# Designing a minibinder against a Leucoagaricus retropepsin domain

A histidine on a β-strand marks this site on a retropepsin domain-containing protein from Leucoagaricus sp. SymC.cos. Its ring can both pack and hydrogen-bond.

Target: MATLRVIPVLINKVCEEEALLDSGSQIVSMSCEAASACKITWDPELTINMQSANGQITKTCSLAKNIPFIFGNVTIHLQVHVMEQAPYRVLLGRPCNVITESQITNSTEGHQFISITDPNTGEHVSLSTYL

Starting binder: QKYRDSSPLPYPLPNPVKWGYIEALAADDYDYSAEDAKRFFKNATEEDIKALIEFIKKRKKKYKKKKAMYYFLDYALTRIEKVYEELFNQ

A model of the two together, with the target as the first chain:
């Protein structure tokens, strides 16, 4: 089982979460439970079908637009796919990595850090990741 | 687009919010129809869309063609220019 690491994030200005870092995902997503806890609203009766990488139509999700994510002193707005069934609360996929130009650094002592850059201000933040 | 957005976006878009739209425009893994794209911008004026286009062009200049951000922005630019034509060039 691949072990994904997490970072702390403040979501929608109200909700502190440990978000999974997954550069293999093409989306930023949240479970319904996590989205509700973060006071994110979506219409569960209006859904968007998604096609997975293998061509199979997967379960529908709703899109929550332009949700602010704060990482230390860096704020970015992301499109959030709210998943009816997810084995995680918050997953940060490739869009987050590209927008923040993220980089992973591993120390000789086994600590891991993620460095991100605010695309508007150029400010940097380095966050410890955790298992 | 069939879902409701309970948090309408302000226009003109603040810069951090522009990155949310750049993400949506650059996503190539999802079938966002032309109608879905137009709904993202339904309250936008022509000037708002031009401002976003210029923002993308300006930021793309910061990156060499070897950077992932260059192609991310380039794809977003292509799609927003198509949206612009469909909304305003009739």
């Amino acid at each position: 089982m691949a072990t994904l690491r997490v970072i702390p994030v403040l979501i929608n200005k109200v909700c502190e979460e440990e978000a999974l870092l997954d550069s293999g995902s093409q989306i930023v997503s949240m479970s319904c439970e996590a989205a509700s806890a973060c006071k994110i609203t979506w219409d569960p009766e209006l859904t968007i079908n998604m096609q997975s990488a293998n061509g199979q139509i997967t379960k529908t999700c709703s899109l929550a637009k332009n949700i602010p994510f704060i990482f230390g002193n860096v704020t970015i707005h992301l499109q959030v796919h709210v998943m009816e069934q997810a084995p995680y609360r918050v997953l940060l996929g490739r869009p987050c990595n590209v927008i923040t130009e993220s980089q992973i650094t591993n120390s000789t002592e086994g600590h891991q850090f993620i460095s991100i850059t605010d695309p508007n201000t150029g400010e940097h933040v380095s966050l410890s990741t955790y298992l | 687009q069939k879902y409701r957005d309970s948090s309408p976006l302000p226009y003109p878009l603040p810069n951090p919010v522009k990155w949310g739209y750049i993400e949506a425009l650059a996503a190539d893994d999802y079938d966002y129809s032309a109608e879905d794209a137009k709904r993202f911008f339904k309250n936008a004026t022509e000037e708002d869309i031009k401002a976003l286009i210029e923002f993308i062009k300006k930021r793309k200049k910061k990156y060499k063609k070897k950077k992932a951000m260059y192609y991310f922005l380039d794809y977003a630019l292509t799609r927003i220019e198509k949206v612009y034509e469909e909304l305003f060039n009739q």

The binder's first helix lies along target His77 and Gln79, and its fourth meets target Val98 and Ile99. All structures and outcomes here are computed, with no experimental test behind them. Each design makes replacements in the reference, the best binder so far, and is kept only if it ranks higher.

## Arg4 to Asn, Arg59 to Gln

Q: What follows when two arginines become amides?

A: Predicted affinity rises, making this the reference. Asn4 grazes target Trp42 and Asp43, where arginine had no steady contact, while Gln59 gives up a hydrogen bond to the backbone of target Pro119. New salt bridges, from binder Lys42 and Lys66 to target Asp43 and Glu101 respectively, may compensate.

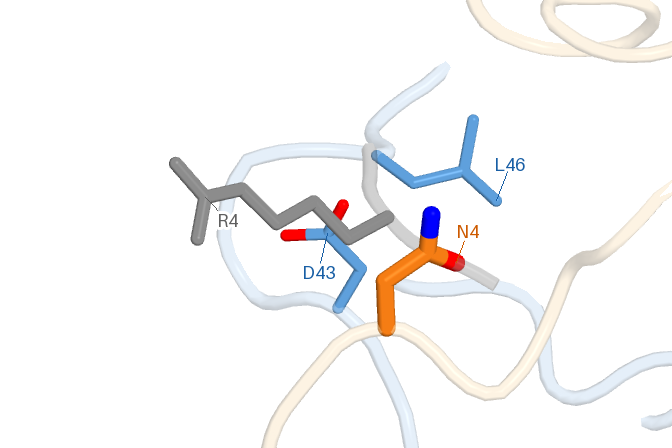
Arg4 to Asn near target Asp43 and Leu46, with the old side chain gray, the new one orange and target residues blue. Only one of the repeated predictions is pictured each time, with dashes for its possible hydrogen bonds; a bond that most other predictions lack is treated as absent in the text.

## Lys2 to Arg, Trp19 to Phe

Q: How does a smaller aromatic in helix 1 fare, alongside another base at position 2?

A: The design ranks lower and has no reliable pose. Lys2 had no steady partner, but Trp19 rested on target Ile99 and Pro119, which phenylalanine may cover less well.

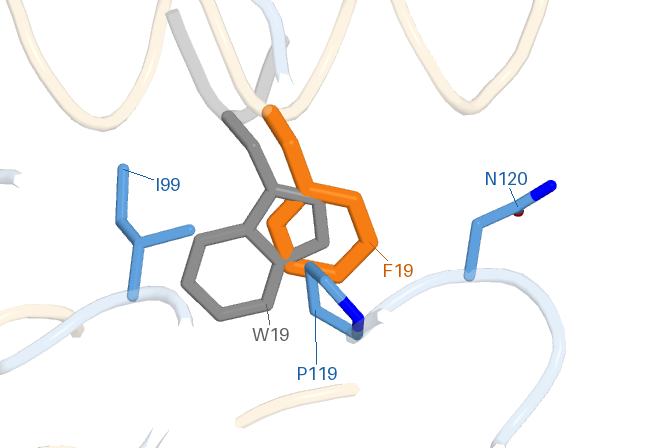
Trp19 to Phe beside target Ile99, Pro119 and Asn120.

## Ala27 to Met, Asp28 to Glu, Lys62 to Glu

Q: What do longer loop residues and a charge reversal in helix 3 do?

A: They are predicted to diminish binding. Asp28 lay against target Gln26, while Ala27 skimmed that region and Lys62 skimmed target Pro119. With the new placement uncertain, the cause stays open.

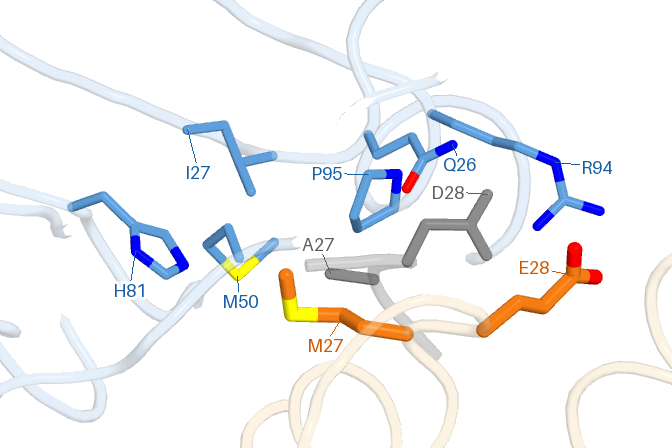
Ala27 to Met and Asp28 to Glu near target Gln26, Ile27 and Pro95.

## Pro16 to Asn, Tyr63 to Phe

Q: What happens when helix 1 trades a proline and helix 3 sheds a hydroxyl?

A: Predicted affinity falls sharply, and no dependable pose emerges. Pro16 packed on target His77, and Tyr63 brushed target Glu101 and Pro119. Either replacement could be responsible.

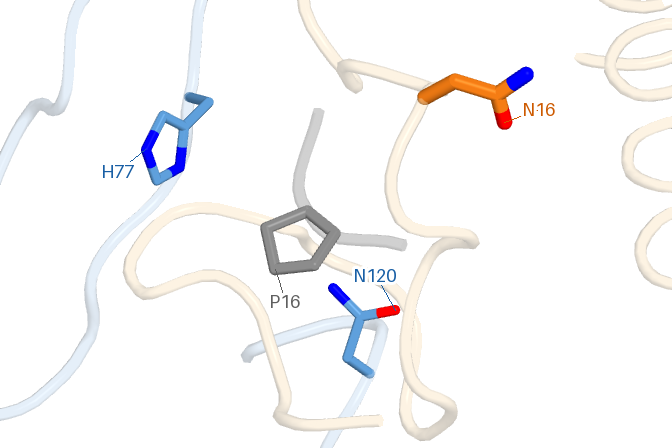
Pro16 to Asn, overlaid on the earlier pose, by target His77 and Asn120.

## Pro16 to Asn, Gly20 to Ala, Ala24 to Tyr

Q: How does Asn16 fare with larger residues further along helix 1?

A: This design ranks higher and becomes the reference. Asn16 keeps the packing on target His77 and adds a hydrogen bond, so it is evidently tolerated here. Ala20 settles against target His77, Leu78 and Gln79, which glycine only grazed, and Tyr24 extends to target Leu63. Closer packing plausibly helps, though the credit is shared.

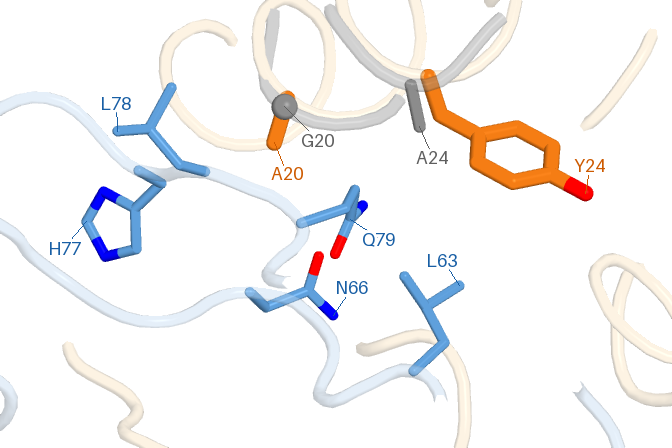
Gly20 to Ala and Ala24 to Tyr against target Leu63, His77, Leu78 and Gln79.

## Glu23 to Lys, Tyr63 to Phe

Q: What does reversing a charge in helix 1 do, paired with Phe63?

A: The design ranks far lower, without a trustworthy pose. Glu23 packed on target Leu78 and Pro95 and hydrogen-bonded to the backbone of target Gln79. Lysine's side chain cannot accept such a bond, although Phe63 clouds the attribution.

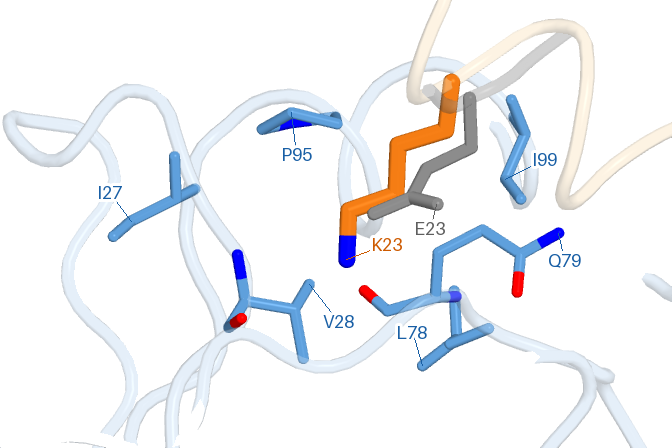
Glu23 to Lys, overlaid on the earlier pose, near target Leu78, Gln79 and Pro95.

## Ala20 to Ser, Ala27 to Leu, Tyr63 to Lys

Q: How do a new hydroxyl, a bulkier loop and a lysine combine?

A: Predicted affinity falls steeply, leaving the placement unresolved. Ala27 and Tyr63 made only glancing contact, but Ala20 sat snugly against the target's His77 strand, where a hydroxyl may be costly to bury.

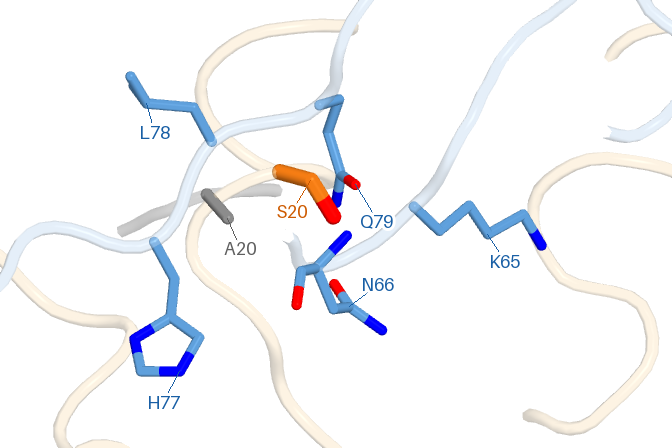
Ala20 to Ser, overlaid on the earlier pose, against target His77, Leu78 and Gln79.

## Asp31 to Leu, Lys62 to Arg

Q: What comes of a hydrophobic loop residue and an arginine in helix 3?

A: The pair is predicted to boost binding and is carried forward. Leu31 packs on target Gln26, where aspartate had no lasting contact. Arg62, with its broad hydrogen-donating tip, bonds to the backbone of target Pro119, which lysine merely brushed. Binder Ala20 also gains a backbone hydrogen bond to target Gln79.

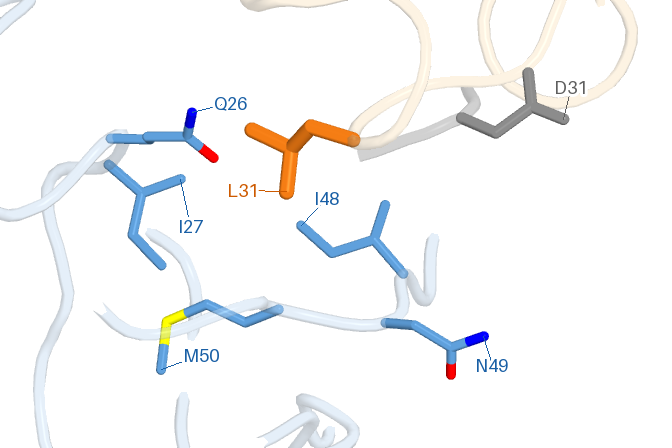
Asp31 to Leu among target Gln26, Ile27 and Asn49.

## Ala20 to Ser, Tyr63 to Phe, Met69 to Lys

Q: How do Ser20 and Phe63 fare with a charge in helix 4?

A: The design ranks much lower and finds no convincing pose. Met69 covered target Val98 and Ile99, a greasy patch likely to disfavor lysine. Ser20 may again disturb the fit against the strand.

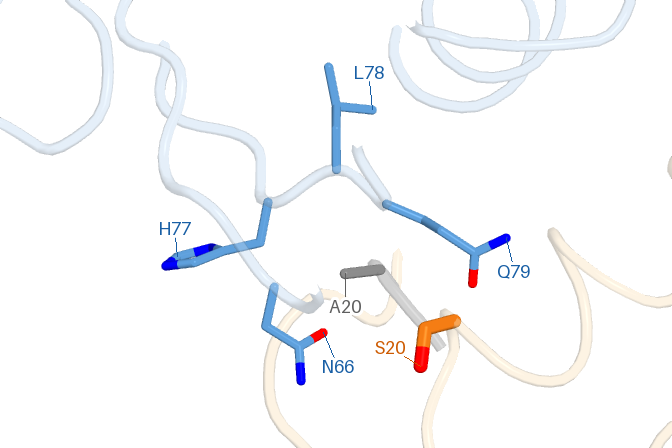
Ala20 to Ser near target His77, Leu78 and Gln79.

## Tyr3 to Asp, Asp36 to Tyr

Q: What if a tyrosine and an aspartate trade places?

A: Predicted affinity falls heavily. Tyr36 packs on target Leu46 and Ile48, where aspartate only grazed target Thr47. However, Asp3 loses tyrosine's contact with target Asp43, and binder Trp19 and Tyr32 stop packing on target Ile99 and Ile48 respectively. These losses apparently outweigh the gain.

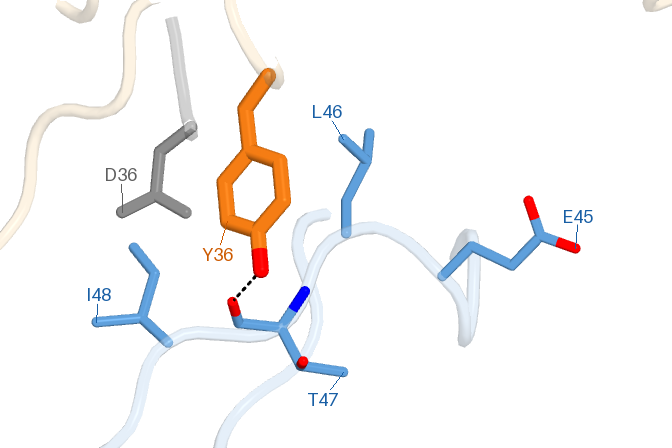
Asp36 to Tyr beside target Leu46, Thr47 and Ile48.

## Lys2 to Tyr, Asp5 to Glu, Leu31 to Lys

Q: What results from altering the N-terminal tail and loop position 31 together?

A: The ranking holds roughly level, so the reference stays. Tyr2 packs on target Thr41 and Glu5 hydrogen-bonds to it, both from previously unengaged positions. Lys31 loses leucine's packing on target Gln26, perhaps cancelling the benefit.

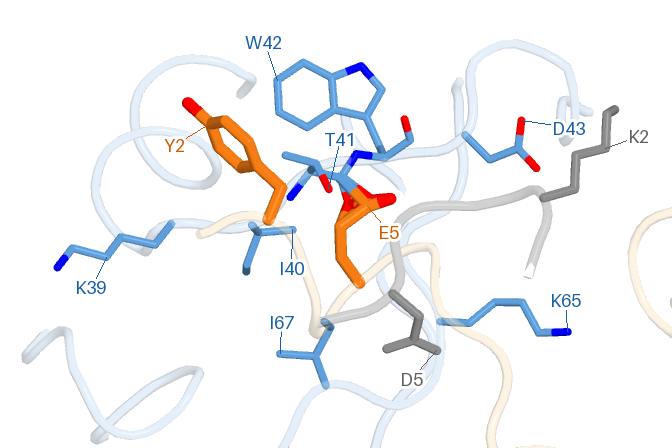
Lys2 to Tyr and Asp5 to Glu near target Thr41, with the old binder overlaid on the new pose.

## Glu23 to Arg, Arg39 to Gln

Q: What happens when helix 1 gains an arginine and helix 2 gives one up?

A: The design ranks far lower, with no credible pose. Arg39 had packed on target Leu46. Arg23, like lysine, cannot accept the hydrogen bond that Glu23 likely took from the backbone of target Gln79.

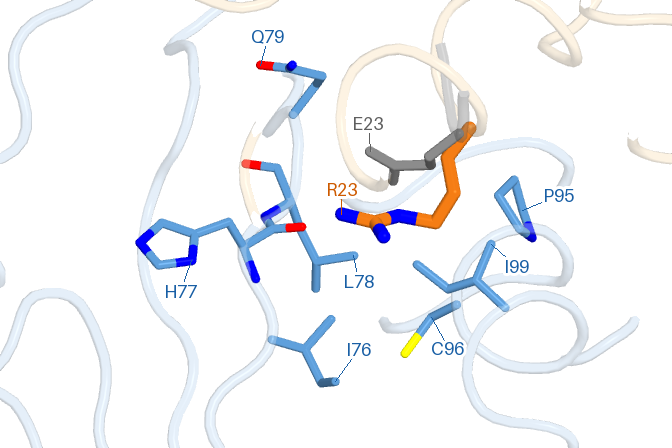
Glu23 to Arg, overlaid on the earlier pose, by target Leu78, Gln79 and Pro95.

## Tyr63 to Thr

Q: What does a small polar residue here do alone?

A: Predicted affinity is essentially unchanged, and the reference stays. Threonine drops the faint contacts with target Glu101 and Pro119, while binder Lys67 takes over Lys66's salt bridge to target Glu101. Tyr63 thus looks dispensable, which points toward the companion replacements in earlier setbacks, without clearing Phe63 or Lys63.

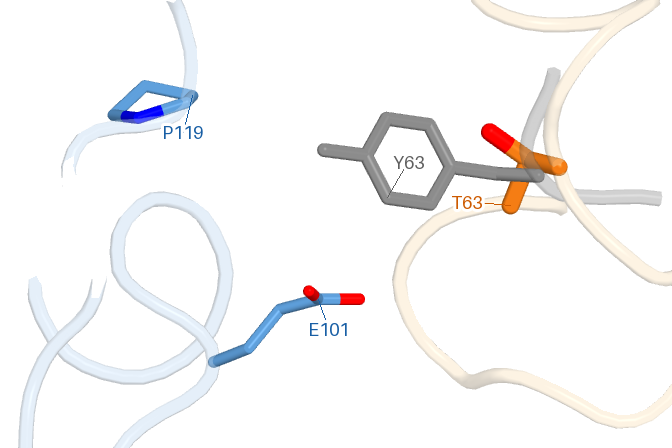
Tyr63 to Thr near target Glu101 and Pro119.

## Trp19 to His, Leu31 to Val

Q: How does trimming two hydrophobic side chains play out?

A: It is predicted to diminish binding greatly, and the pose becomes uncertain. Histidine offers target Ile99 and Pro119 less nonpolar surface than tryptophan, and valine may fall short of target Gln26.

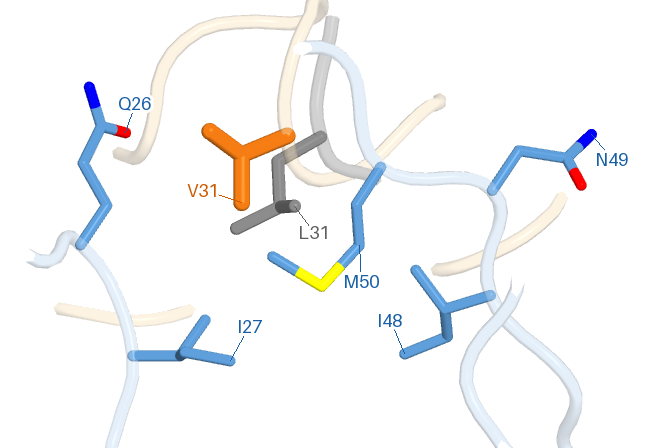
Leu31 to Val near target Gln26, Ile27 and Asn49.

## Trp19 to Met, Arg39 to Tyr

Q: What if helix 1 exchanges a ring for a flexible chain while helix 2 acquires a ring?

A: The design ranks far lower and lacks a reliable pose. Trp19 lay on target Ile99 and Pro119, and Arg39 on target Leu46. Every Trp19 replacement so far accompanies a decline, suggesting its broad ring matters, though none is tested alone.

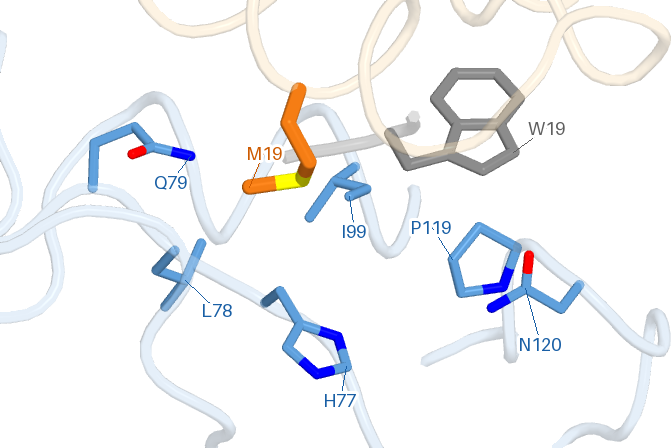
Trp19 to Met beside target Ile99, Pro119 and Asn120.

## Ala20 to Val, Tyr24 to Trp, Tyr32 to Leu

Q: How does a bulkier helix 1 fare with leucine in the following loop?

A: Predicted affinity falls sharply, with no settled placement. Valine may crowd the target's His77 strand, and tryptophan may fit target Leu63 differently from tyrosine. Tyr32 packed on target Ile48 and His81 and hydrogen-bonded to the latter, which leucine's side chain cannot do.

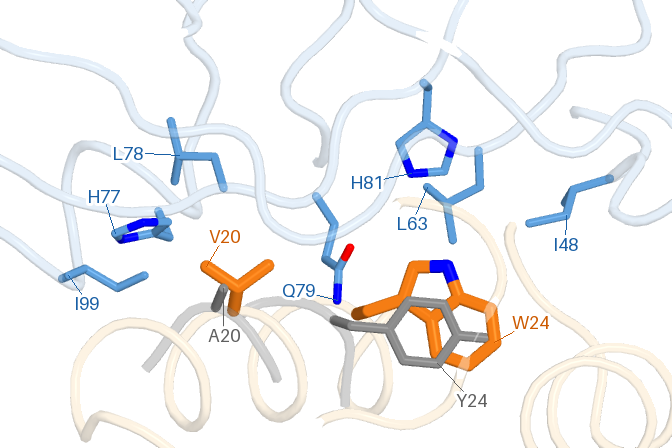
Ala20 to Val and Tyr24 to Trp near target Leu63, His77 and Gln79.

## Ser6 to Gly

Q: What does removing a side chain from the tail do?

A: The design ranks higher and becomes the reference. Neither residue steadily touches the target, but binder Asn4 now hydrogen-bonds to target Thr41 and packs on target Ile67. Glycine's flexibility may let the tail settle there.

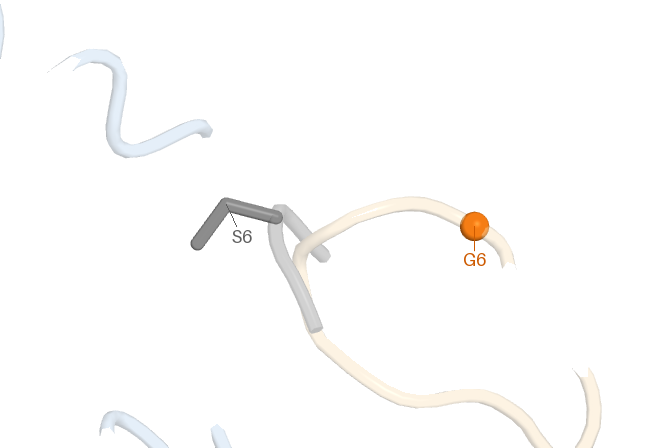
Ser6 to Gly, with the old binder overlaid on the new pose and no target residue close enough to draw.

## Glu23 to Gln, Arg39 to Lys, Ala68 to Glu

Q: What follows from an amide in helix 1, a lysine in helix 2 and an acid in helix 4?

A: Predicted affinity rises, and all three replacements are kept. Gln23 preserves the hydrogen bond to the backbone of target Gln79 and packs on target Ile99 instead of Pro95. Lys39 bonds to the backbone of target Glu45 and packs on target Leu46, where this reference's arginine had no steady contact. Glu68 turns alanine's light touch into packing on target Val98 and a salt bridge with target Arg94. Their separate contributions are unknown.

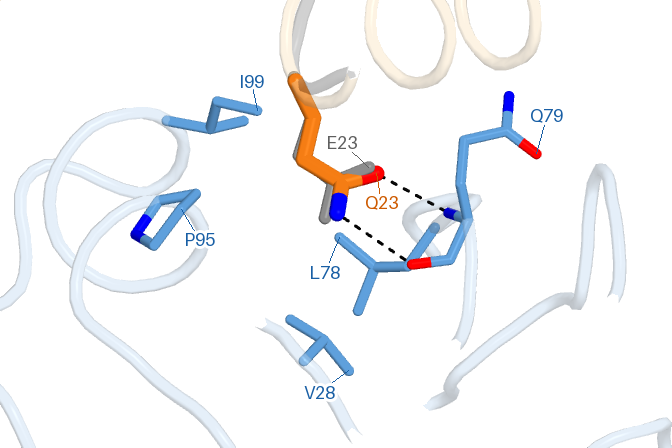
Glu23 to Gln among target Leu78, Gln79 and Ile99.

## What this target wants

That last design is the best overall, ranking far above the start with a confidently predicted interface.

Final binder: QKYNDGSPLPYPLPNNVKWAYIQYLAADDYLYSAEDAKKFFKNATEEDIKALIEFIKKQKKRYKKKKEMYYFLDYALTRIEKVYEELFNQ

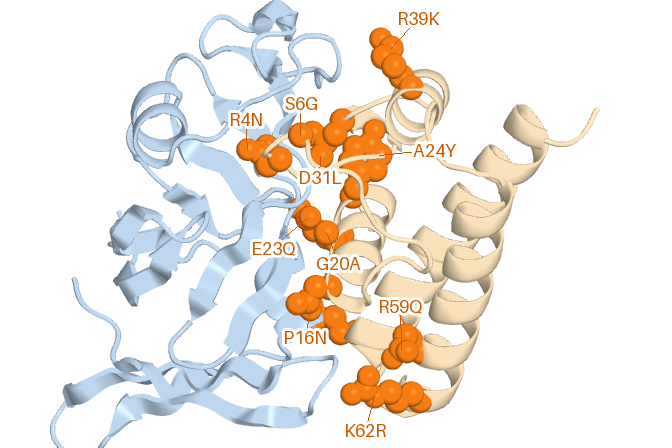
The final complex, with the target pale blue, the binder pale orange and side chains that differ from the start as orange spheres.

The predictions favor a close fit between binder helix 1 and the target's His77 strand: a small nonpolar Ala20, a hydrogen-bond acceptor such as Gln23, and Asn16 and Tyr24 on either side. Binder Trp19, Met69 and Phe72 supply hydrophobic cover around target Ile99.

At the rim, they favor Arg62 and Lys39 donating hydrogen bonds to the target backbone, Glu68 opposite target Arg94, and Leu31 and Tyr32 packing from their loop. A flexible Gly6 seems to help Asn4 reach target Thr41.

They disfavor shrinking Trp19, placing serine or valine at 20, and putting positive charge at 23 or 69, although each warning rests on designs with several replacements.